The target was the bacterial topology modulation protein.

Target sequence: MKKIIVIGCPGSGKSTMVFKMQDILKDYAVLHLDKVYHIDNNTRISSEELLKIIRDFAKNNEKWIIDGNYISSMEERITLADSVILLDIDTNTCIQNAINRSKKARTPDMAEGFDVSIIKDDFLDFIAKFKNETLPKIMDLYQKYKDKKQFVILHNYKEVDEFLNNLKPE

Starting binder sequence: QKRYVYYQSIDVFKEDVQFIISELKKEFKDIKIYYEDNPNKNKATIFLFFYDLEDFKKFKKLLQ

The two are predicted to dock like this:
């Protein structure tokens, strides 16, 4: 595995897994798509600009990891990669993780005995719909490329840990 | 938009999903509801996002 994409539902732990992979694969360049997609709070780059960033990154690095979904660019990323890692984590876990990451202790009007989170509606909507709306598109790409690329589908954090324990630098 | 969200999931029989969703929408005004079928089971999981605290408290009491 030299050219790796990591995909999965928000809240599945993609970024955490990529950080652990960096500790093992020390000379790999890493691109987090979420960090380049948003110029500011209200502005994002075009799909064409995102593809240019991805192509330039892949051209300039022999060994790399790209973290992110962005289904519109996913097929091109698969063609650039040798390996695809899909975190197929259950939706309830993804929702809980996303909510837990957004929790802030500084809510002075918070009622006692429950947790409160401030989070974008469309972000939770995307997580809740992922297996019904996004995952089938990913599985179509899996069927198209499964004989040409290495696919690794991980269904729980035990499988993630086992994968990381067997992961070796090339 | 960013809002305060109160989250709960419940498991129900697949044949009851639409009835339960309908009843939840009658009872609670500011709620978003999603569901998934459980593979290899006769159950589904309903994901509930409450945006009103009193609705969430009321729902939690129903679960007791």
């Amino acid at each position: 595995m030299k050219k790796i994409i990591v995909i999965g539902c928000p809240g599945s732990g993609k970024s955490t897994m990529v950080f652990k992979m960096q500790d093992i694969l020390k000379d790999y360049a890493v691109l987090h798509l979420d960090k380049v997609y948003h110029i500011d709070n209200n502005t994002r780059i075009s799909s064409e600009e995102l593809l240019k960033i991805i192509r330039d990154f892949a051209k300039n690095n022999e060994k790399w990891i790209i973290d992110g979904n962005y289904i519109s660019s996913m097929e091109e990323r698969i063609t650039l990669a040798d390996s695809v890692i899909l975190l197929d984590i259950d939706t309830n876990t993804c929702i809980q993780n996303a909510i837990n990451r957004s929790k802030k202790a500084r809510t002075p009007d918070m009622a006692e005995g429950f947790d409160v989170s401030i989070i974008k509606d469309d972000f939770l909507d995307f997580i809740a719909k992922f297996k019904n709306e996004t995952l089938p598109k990913i599985m179509d790409l899996y069927q198209k490329y499964k004989d040409k690329k290495q696919f690794v589908i991980l269904h729980n954090y035990k499988e993630v840990d086992e994968f990381l324990n067997n992961l070796k630098p090339e | 938009q960013k809002r305060y969200v109160y989250y709960q999931s419940i498991d129900v029989f697949k044949e009851d999903v639409q009835f339960i969703i309908s009843e939840l929408k009658k009872e609670f005004k500011d709620i978003k509801i999603y569901y998934e079928d459980n593979p290899n089971k006769n159950k589904a999981t309903i994901f509930l996002f409450f945006y009103d605290l009193e609705d969430f408290k009321k729902f939690k009491k129903l679960l007791q």

All structures and changes in binding described here were predicted by computation, and none was observed in an experiment.

## Variant 1

At first look, Tyr34Lys + Lys57Asp seemed to hurt predicted binding badly. Tyr34, on the binder's second strand, had hydrogen-bonded to target Asp125 and rested against Ala128 and Lys129, while Lys57, on its second helix, had lain against target Phe114. The variant could not be placed reliably on the target. Trading a flat ring for a positive charge beside target Lys129 may have contributed, but the two replacements could not be judged separately.

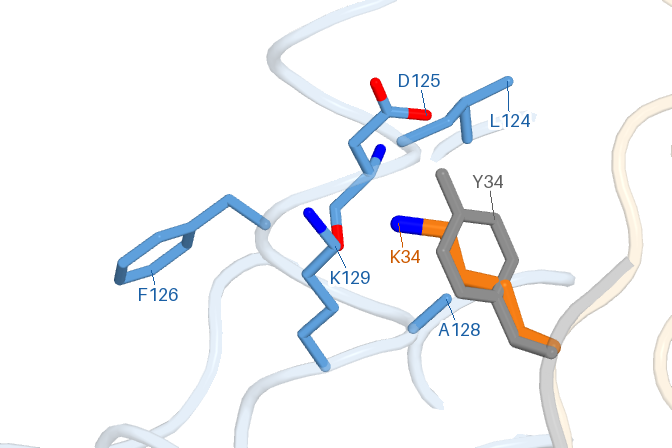
Tyr34Lys overlaid on the parent pose near target Asp125, Ala128 and Lys129, with the old side chain gray, the new one orange and target residues blue. Only one of the repeated predictions is pictured each time, with dashes for its possible hydrogen bonds; the text counts only contacts that most of the models share.

## Variant 2

For Gln1Asn + Tyr4Trp + Tyr7Ser + Tyr34Arg, predicted affinity was severely compromised, and no dependable complex emerged. On the binder's first strand, Tyr4 had touched target Thr107, Val116 and Ile118, and Tyr7 had hydrogen-bonded to target Asn92 while covering Ile95, Gln96 and Ile99. Serine is too small to cover such a patch, which offered one explanation alongside the loss of Tyr34.

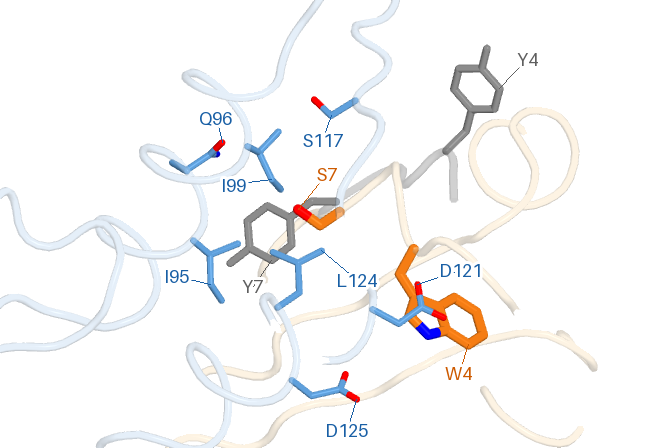
Tyr7Ser and Tyr4Trp overlaid on the parent pose, with target Ile95, Gln96, Ile99 and Ser117.

## Variant 3

Computed against the parent sequence, Glu36Ser + Phe49Leu was strongly negative for binding and left the pose uncertain. Binder Glu36 had hydrogen-bonded to target Thr91 and touched Lys131. Phe49, on the binder's third strand, had sat against the nonpolar Ile95, Leu124 and Ala128 of the target. Both new side chains were smaller and may have fallen short of these partners.

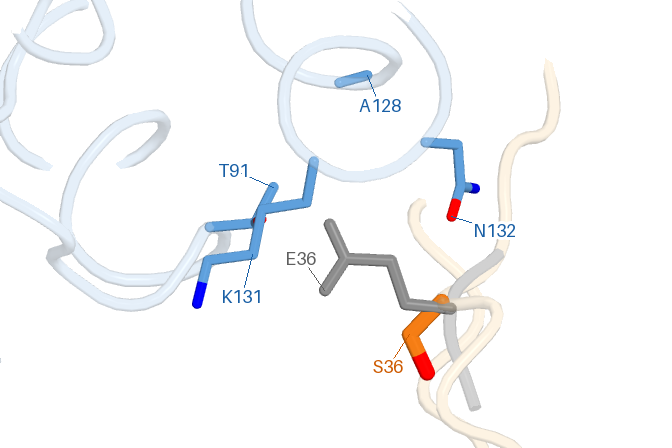
Glu36Ser overlaid on the parent pose near target Thr91 and Lys131.

## Variant 4

Next to the parent sequence, the Tyr4Lys + Tyr6Phe variant was predicted to bind better. Binder Lys4 gave up the contact with target Thr107 but still lay along Val116 and Ile118, and it formed a salt bridge with Asp109. Lysine can do both because its charge sits at the end of a long hydrocarbon chain.

Binder Phe6 kept the contact with target Val116, a nonpolar partner with no need for a hydroxyl, and binder Arg3 settled against target Asp121. Either replacement could have supplied the gain. This variant became the parent sequence.

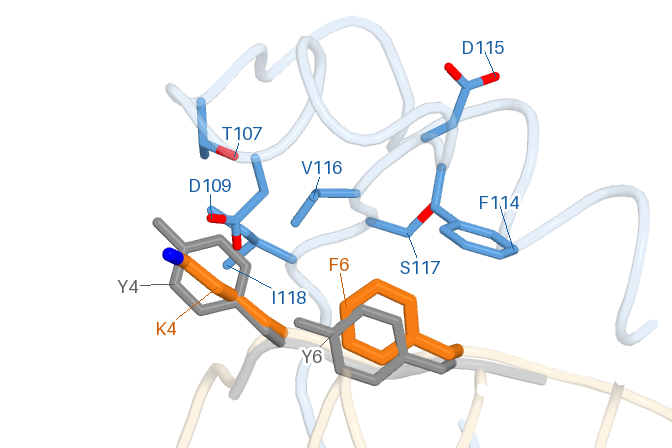
Tyr4Lys and Tyr6Phe with target Thr107, Asp109, Val116 and Ile118.

## Variant 5

Lys2Met + Lys26Arg left the modelled stability of the complex about unchanged. Binder Met2 touched target Ile118, Ile119 and Lys120 just as lysine had, suggesting that the chain mattered more than the charge. Position 26, on the binder's first helix, had no lasting contact. Binder Gln1 gained a backbone hydrogen bond to target Asp121, while Arg3 lost its salt bridge to that residue. The parent sequence was kept.

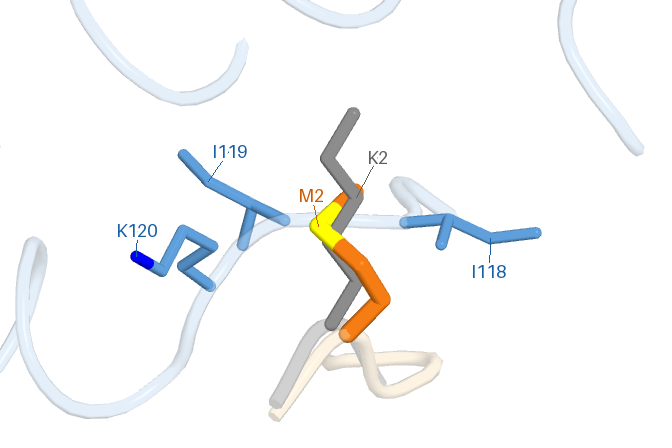
Lys2Met beside target Ile118, Ile119 and Lys120.

## Variant 6

Arg3Leu + Val5His + Glu36Gln + Phe47His appeared to damage predicted binding greatly, with no credible pose. Binder Arg3 and Val5 had paired through their backbones with target Ile119 and Ser117, joining the two proteins strand to strand. Leucine could not reproduce Arg3's salt bridge to target Asp121. The histidines also brought polar rings to where Val5 had met target Ile119 and Leu124, and Phe47 had met Thr91, Asn92 and Ile95, probably a poor match for the nonpolar parts of that surface.

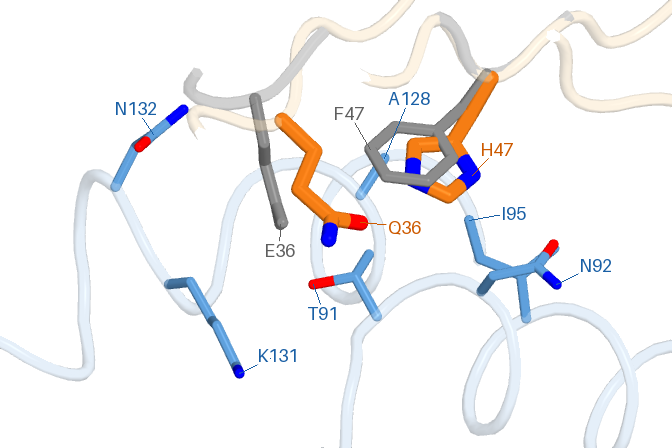
Glu36Gln and Phe47His overlaid on the parent pose near target Thr91, Asn92, Ile95 and Lys131.

## Variant 7

With Val5Leu + Tyr7Phe + Ser9Asn + Lys41Pro, computed affinity fell sharply. Binder Leu5 retained the backbone bond to target Ser117 and the contact with Ile119, but no longer packed against Ser117 or Leu124. Phe7 still covered target Ile95 and Ile99 but, lacking a hydroxyl, lost the bond to Asn92.

Binder Asn9 bonded to target Asn92 as serine had, loop position 41 stayed clear of the target, and binder Glu36 slipped off target Lys131. The contacts suggested that even conservative replacements at positions 5 and 7 could spoil the fit.

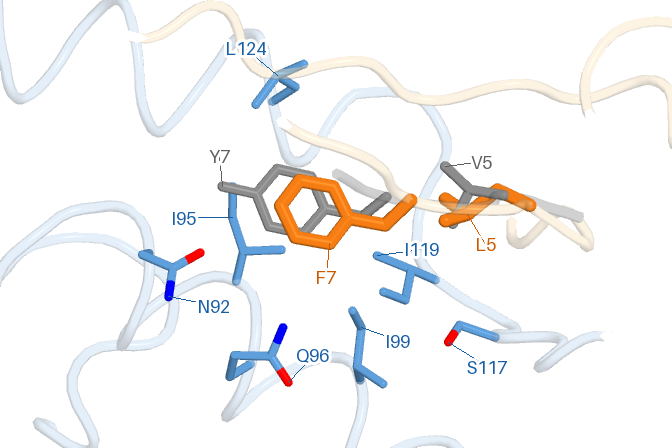
Tyr7Phe and Val5Leu with target Asn92, Ile95, Ile99, Ile119 and Leu124.

## Variant 8

Relative to the parent sequence, Lys2Tyr + Tyr34Arg + Phe47Met + Phe49His was computed to be very unfavorable for binding. No trustworthy pose remained to inspect. The replacements removed Tyr34 together with both of the binder's third-strand phenylalanines, which had flanked target Ile95. Losing so much nonpolar ring surface was a plausible cause, and the effect of Tyr2 stayed unknown.

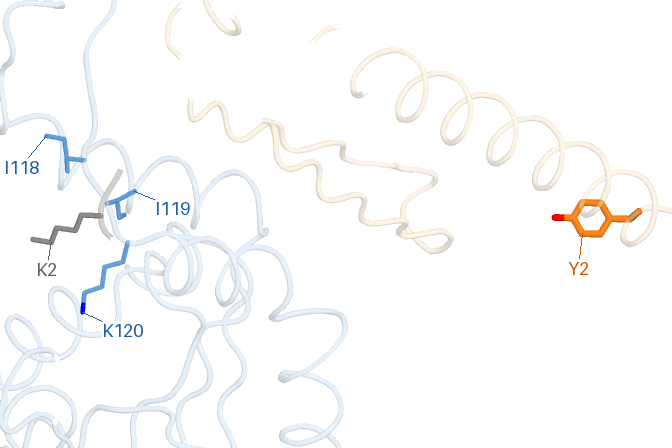
Lys2Tyr overlaid on the parent pose beside target Ile118, Ile119 and Lys120.

## Variant 9

The Lys4Glu + Tyr7His + Tyr34Gly + Lys57Glu variant was expected to bind far worse than the parent sequence, and its position on the target was unresolved. In the parent, binder Lys4 and Lys57 had formed salt bridges with target Asp109 and Glu112, so glutamates would probably have been repelled at both sites. Glycine also removed the whole side chain at position 34, and histidine shortened the ring's reach at position 7.

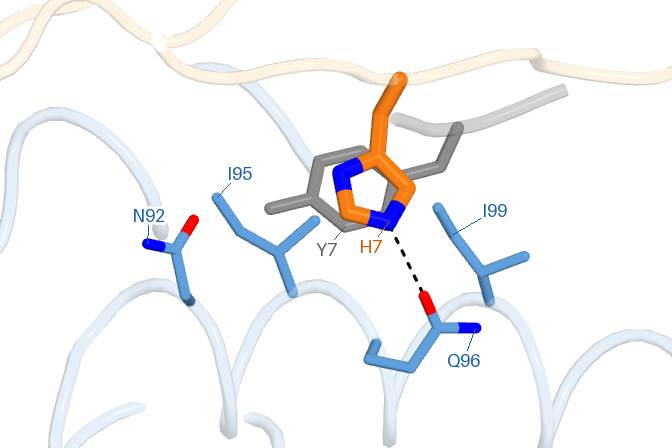
Tyr7His with target Asn92, Ile95, Gln96 and Ile99.

## Variant 10

Phe6Val + Tyr35Leu + Tyr51Lys + Glu54Asn strongly destabilized the modelled complex. Binder Val6 only grazed target Asp115 and Val116, and Lys51 lost the contact that the loop tyrosine had made with target Asp121, despite the complementary charge. Leu35 kept the backbone bond to target Asn132, and position 54 made no regular contact.

Elsewhere, binder Lys2 left target Ile119, Val5 left Leu124, and Lys32 lost its salt bridge to Asp121. The rings at positions 6 and 51 may therefore have helped seat their neighbors.

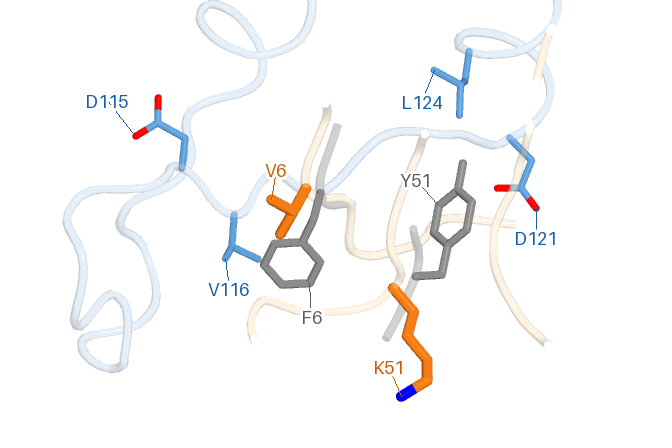
Phe6Val and Tyr51Lys with target Asp115, Val116, Asp121 and Leu124.

## Variant 11

Val5Ile + Tyr7His looked highly harmful to predicted binding and gave no reliable pose. Isoleucine added just one carbon where binder Val5 had fitted against target Ser117, Ile119 and Leu124. Histidine was shorter and more polar than Tyr7, which had spanned target Asn92, Ile95 and Ile99. As in variant 7, this pair of positions seemed to demand a close fit, though either could have been responsible.

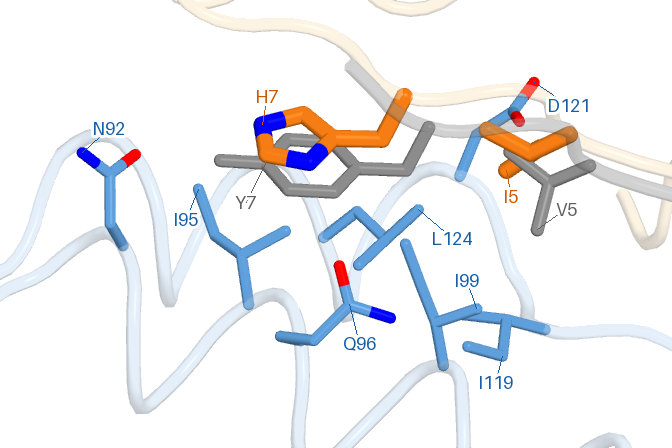
Val5Ile and Tyr7His with target Asn92, Ile95, Ile99, Ile119 and Leu124.

## Variant 12

The predicted affinity of Tyr34Phe + Glu36Gln + Phe49Asn + Lys57Ala was heavily impaired, with no settled pose. On the binder, Phe34 lacked the hydroxyl for target Asp125, Gln36 lacked a charge to complement Lys131, and Ala57 could not pair with Glu112. Asn49 put a small polar group opposite target Ile95 and Leu124. With all these changes together, the value of the Tyr34 hydroxyl alone remained open.

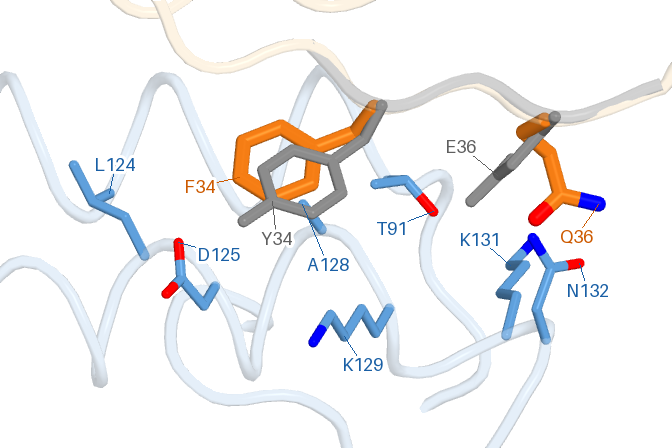
Tyr34Phe and Glu36Gln overlaid on the parent pose near target Thr91, Asp125, Lys129 and Lys131.

## Variant 13

Compared with the parent sequence, Lys2Met + Pro39Lys was essentially flat for computed binding. Binder Met2 again preserved the contacts with target Ile118, Ile119 and Lys120, and loop position 39 did not engage the target. The shifts of binder Gln1 and Arg3 at target Asp121 repeated those of variant 5. Binder Glu36 also gained a salt bridge with target Lys131, without a net benefit, and the parent sequence stayed.

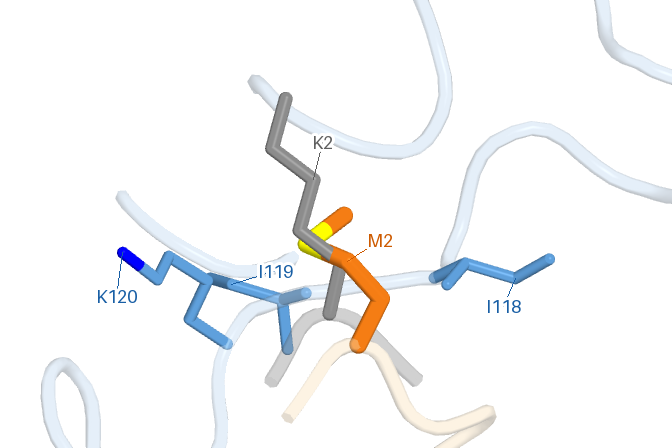
Lys2Met against target Ile118, Ile119 and Lys120.

## Variant 14

Beside the parent sequence, the Tyr7Leu + Glu54Asp variant was modelled as a much weaker binder. Leu7 reached only target Ile99, losing Ile95 and the hydrogen bond to Asn92. Along the same binder strand, Lys4 lost target Val116, and Val5 lost its packing against Ser117 and Ile119. Since position 54 had no persistent contact before or after, Tyr7Leu was the likelier cause. Hydrophobicity alone apparently could not stand in for tyrosine's length and hydroxyl.

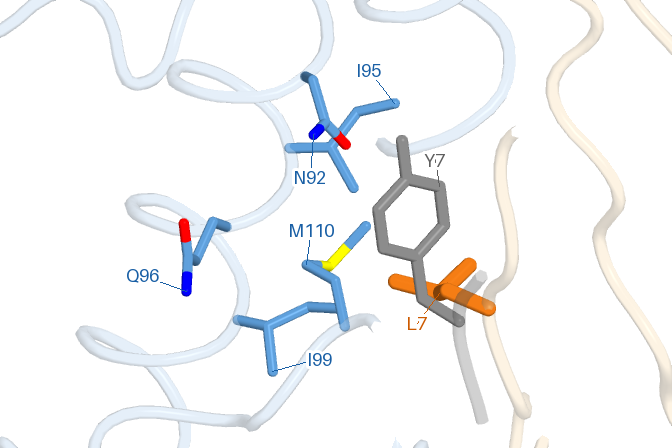
Tyr7Leu with target Asn92, Ile95 and Ile99.

## Variant 15

Gln1Asn + Ser9Thr made little difference to the predicted stability of the complex. Binder Asn1 lost the backbone bond to target Asp121, and Thr9 lost the hydrogen bond to target Asn92, each merely brushing the surface. These bonds, at either end of the first-strand contacts, thus seemed dispensable. Neither replacement was carried forward.

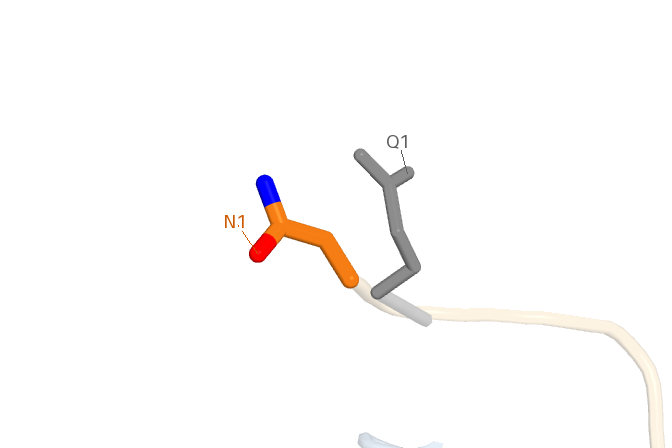
Gln1Asn, with no target residue near enough to be drawn.

## Variant 16

Ser9Pro + Phe13Lys + Tyr35His + Lys41Pro appeared to help predicted binding. Binder Pro9 gave up the hydrogen bond to target Asn92, His35 kept the backbone bond to target Asn132, and positions 13 and 41 had no sustained contact. Binder Glu36 gained a salt bridge with target Lys131, but that had also appeared in the neutral variant 13.

The contacts therefore did not explain the gain well. The prolines may have stiffened the binder, although Lys41Pro had also been part of the much weaker variant 7. All four replacements entered the parent sequence.

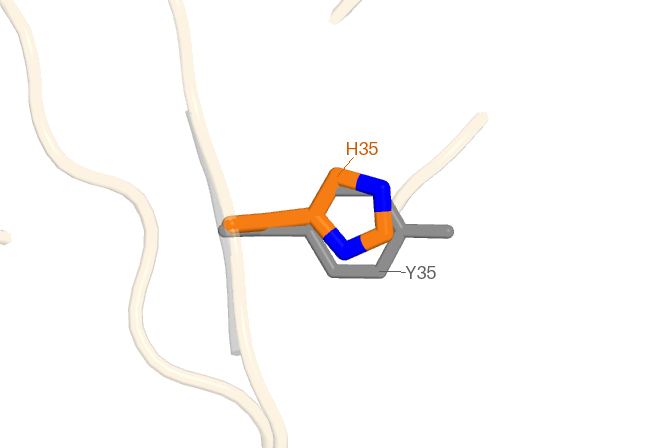
Tyr35His, with no target residue close enough to be shown.

## Variant 17

For Tyr34Trp + Glu36Arg, computed affinity was greatly reduced, and no convincing pose was found. Arginine put a positive charge where binder Glu36 had paired with target Lys131 and bonded to Thr91, which probably caused repulsion. Tryptophan kept an aromatic ring at binder position 34, but it was bulkier and lacked the hydroxyl that had met target Asp125.

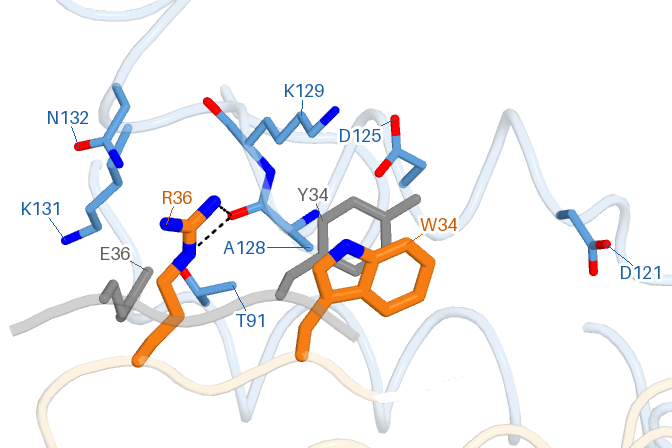
Tyr34Trp and Glu36Arg overlaid on the parent pose near target Thr91, Asp125, Lys129 and Lys131.

## Variant 18

Set against the parent sequence, Glu15Lys + Lys26Arg was about neutral for computed binding. Both positions lay on the binder's first helix and had no stable contact with the target before or after, which probably explained why even a charge reversal was tolerated. The parent sequence was retained.

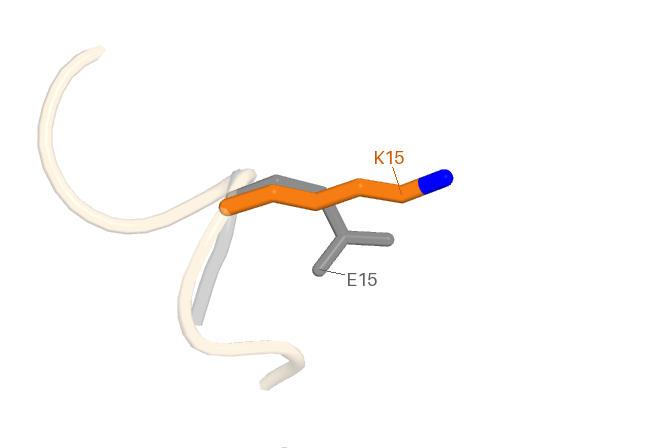
Glu15Lys, with no target residue within drawing range.

## Variant 19

The Gln1Tyr + Lys4Leu + Glu36Thr + Tyr51His variant was predicted to bind much worse than the parent sequence. Binder Tyr1 kept the backbone bond to target Asp121, and Leu4 kept the contacts with target Val116 and Ile118. Thr36, however, lost both the bond to target Thr91 and the salt bridge with Lys131. His51 scarcely reached target Asp121, and binder Val5 no longer packed against target Ser117. The shorter side chains at positions 36 and 51 were the most likely causes.

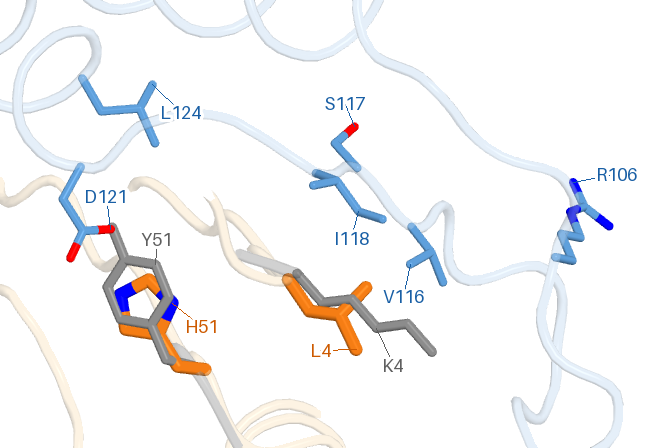
Lys4Leu and Tyr51His with target Val116, Ile118 and Asp121.

## What the predictions favored

The best design was variant 16, which carried Tyr4Lys + Tyr6Phe + Ser9Pro + Phe13Lys + Tyr35His + Lys41Pro. It was predicted to bind better than the starting design, with a confidently modelled interface.

Final binder sequence: QKRKVFYQPIDVKKEDVQFIISELKKEFKDIKIYHEDNPNPNKATIFLFFYDLEDFKKFKKLLQ

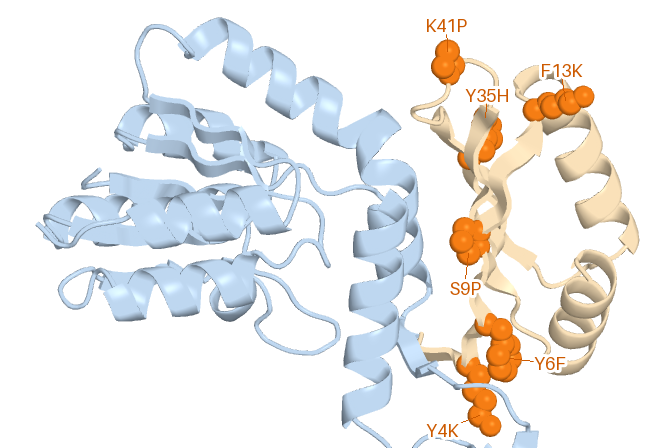
The final complex, with the target pale blue, the binder pale orange and the side chains that differ from the start shown as orange spheres.

The predictions favored a binder strand paired with target Ser117 and Ile119 through the backbones of Val5 and Arg3. That strand did best with a compact valine at position 5, a tyrosine at 7 spanning target Asn92, Ile95 and Ile99, and a ring at 6 against target Val116. Binder Lys4 suited target Val116 and Ile118, although its salt bridge to Asp109 was absent from the final model.

On the other strands, the models favored Tyr34 against target Asp125, Ala128 and Lys129, with Phe47 and Phe49 around target Ile95. Beyond them, binder Tyr51 rested on target Asp121, and Leu53 and Phe56 on Phe114. The preferred charges were complementary: binder Arg3 and Lys32 at target Asp121, Lys32 also at Asp125, Lys57 at Glu112, and Glu36 at Lys131.

Binder positions 1, 2, 9 and 35 tolerated some change, as did the non-contacting positions 13, 15, 26, 39 and 41. Every variant that altered Val5, Tyr7, Tyr34, Glu36, Phe47, Phe49, Tyr51 or Lys57 was predicted to bind far worse, though always with other replacements present. The predictions thus argued against shrinking the contacting rings, enlarging Val5, placing polar groups against target Ile95 and Leu124, or facing a target charge with a like one.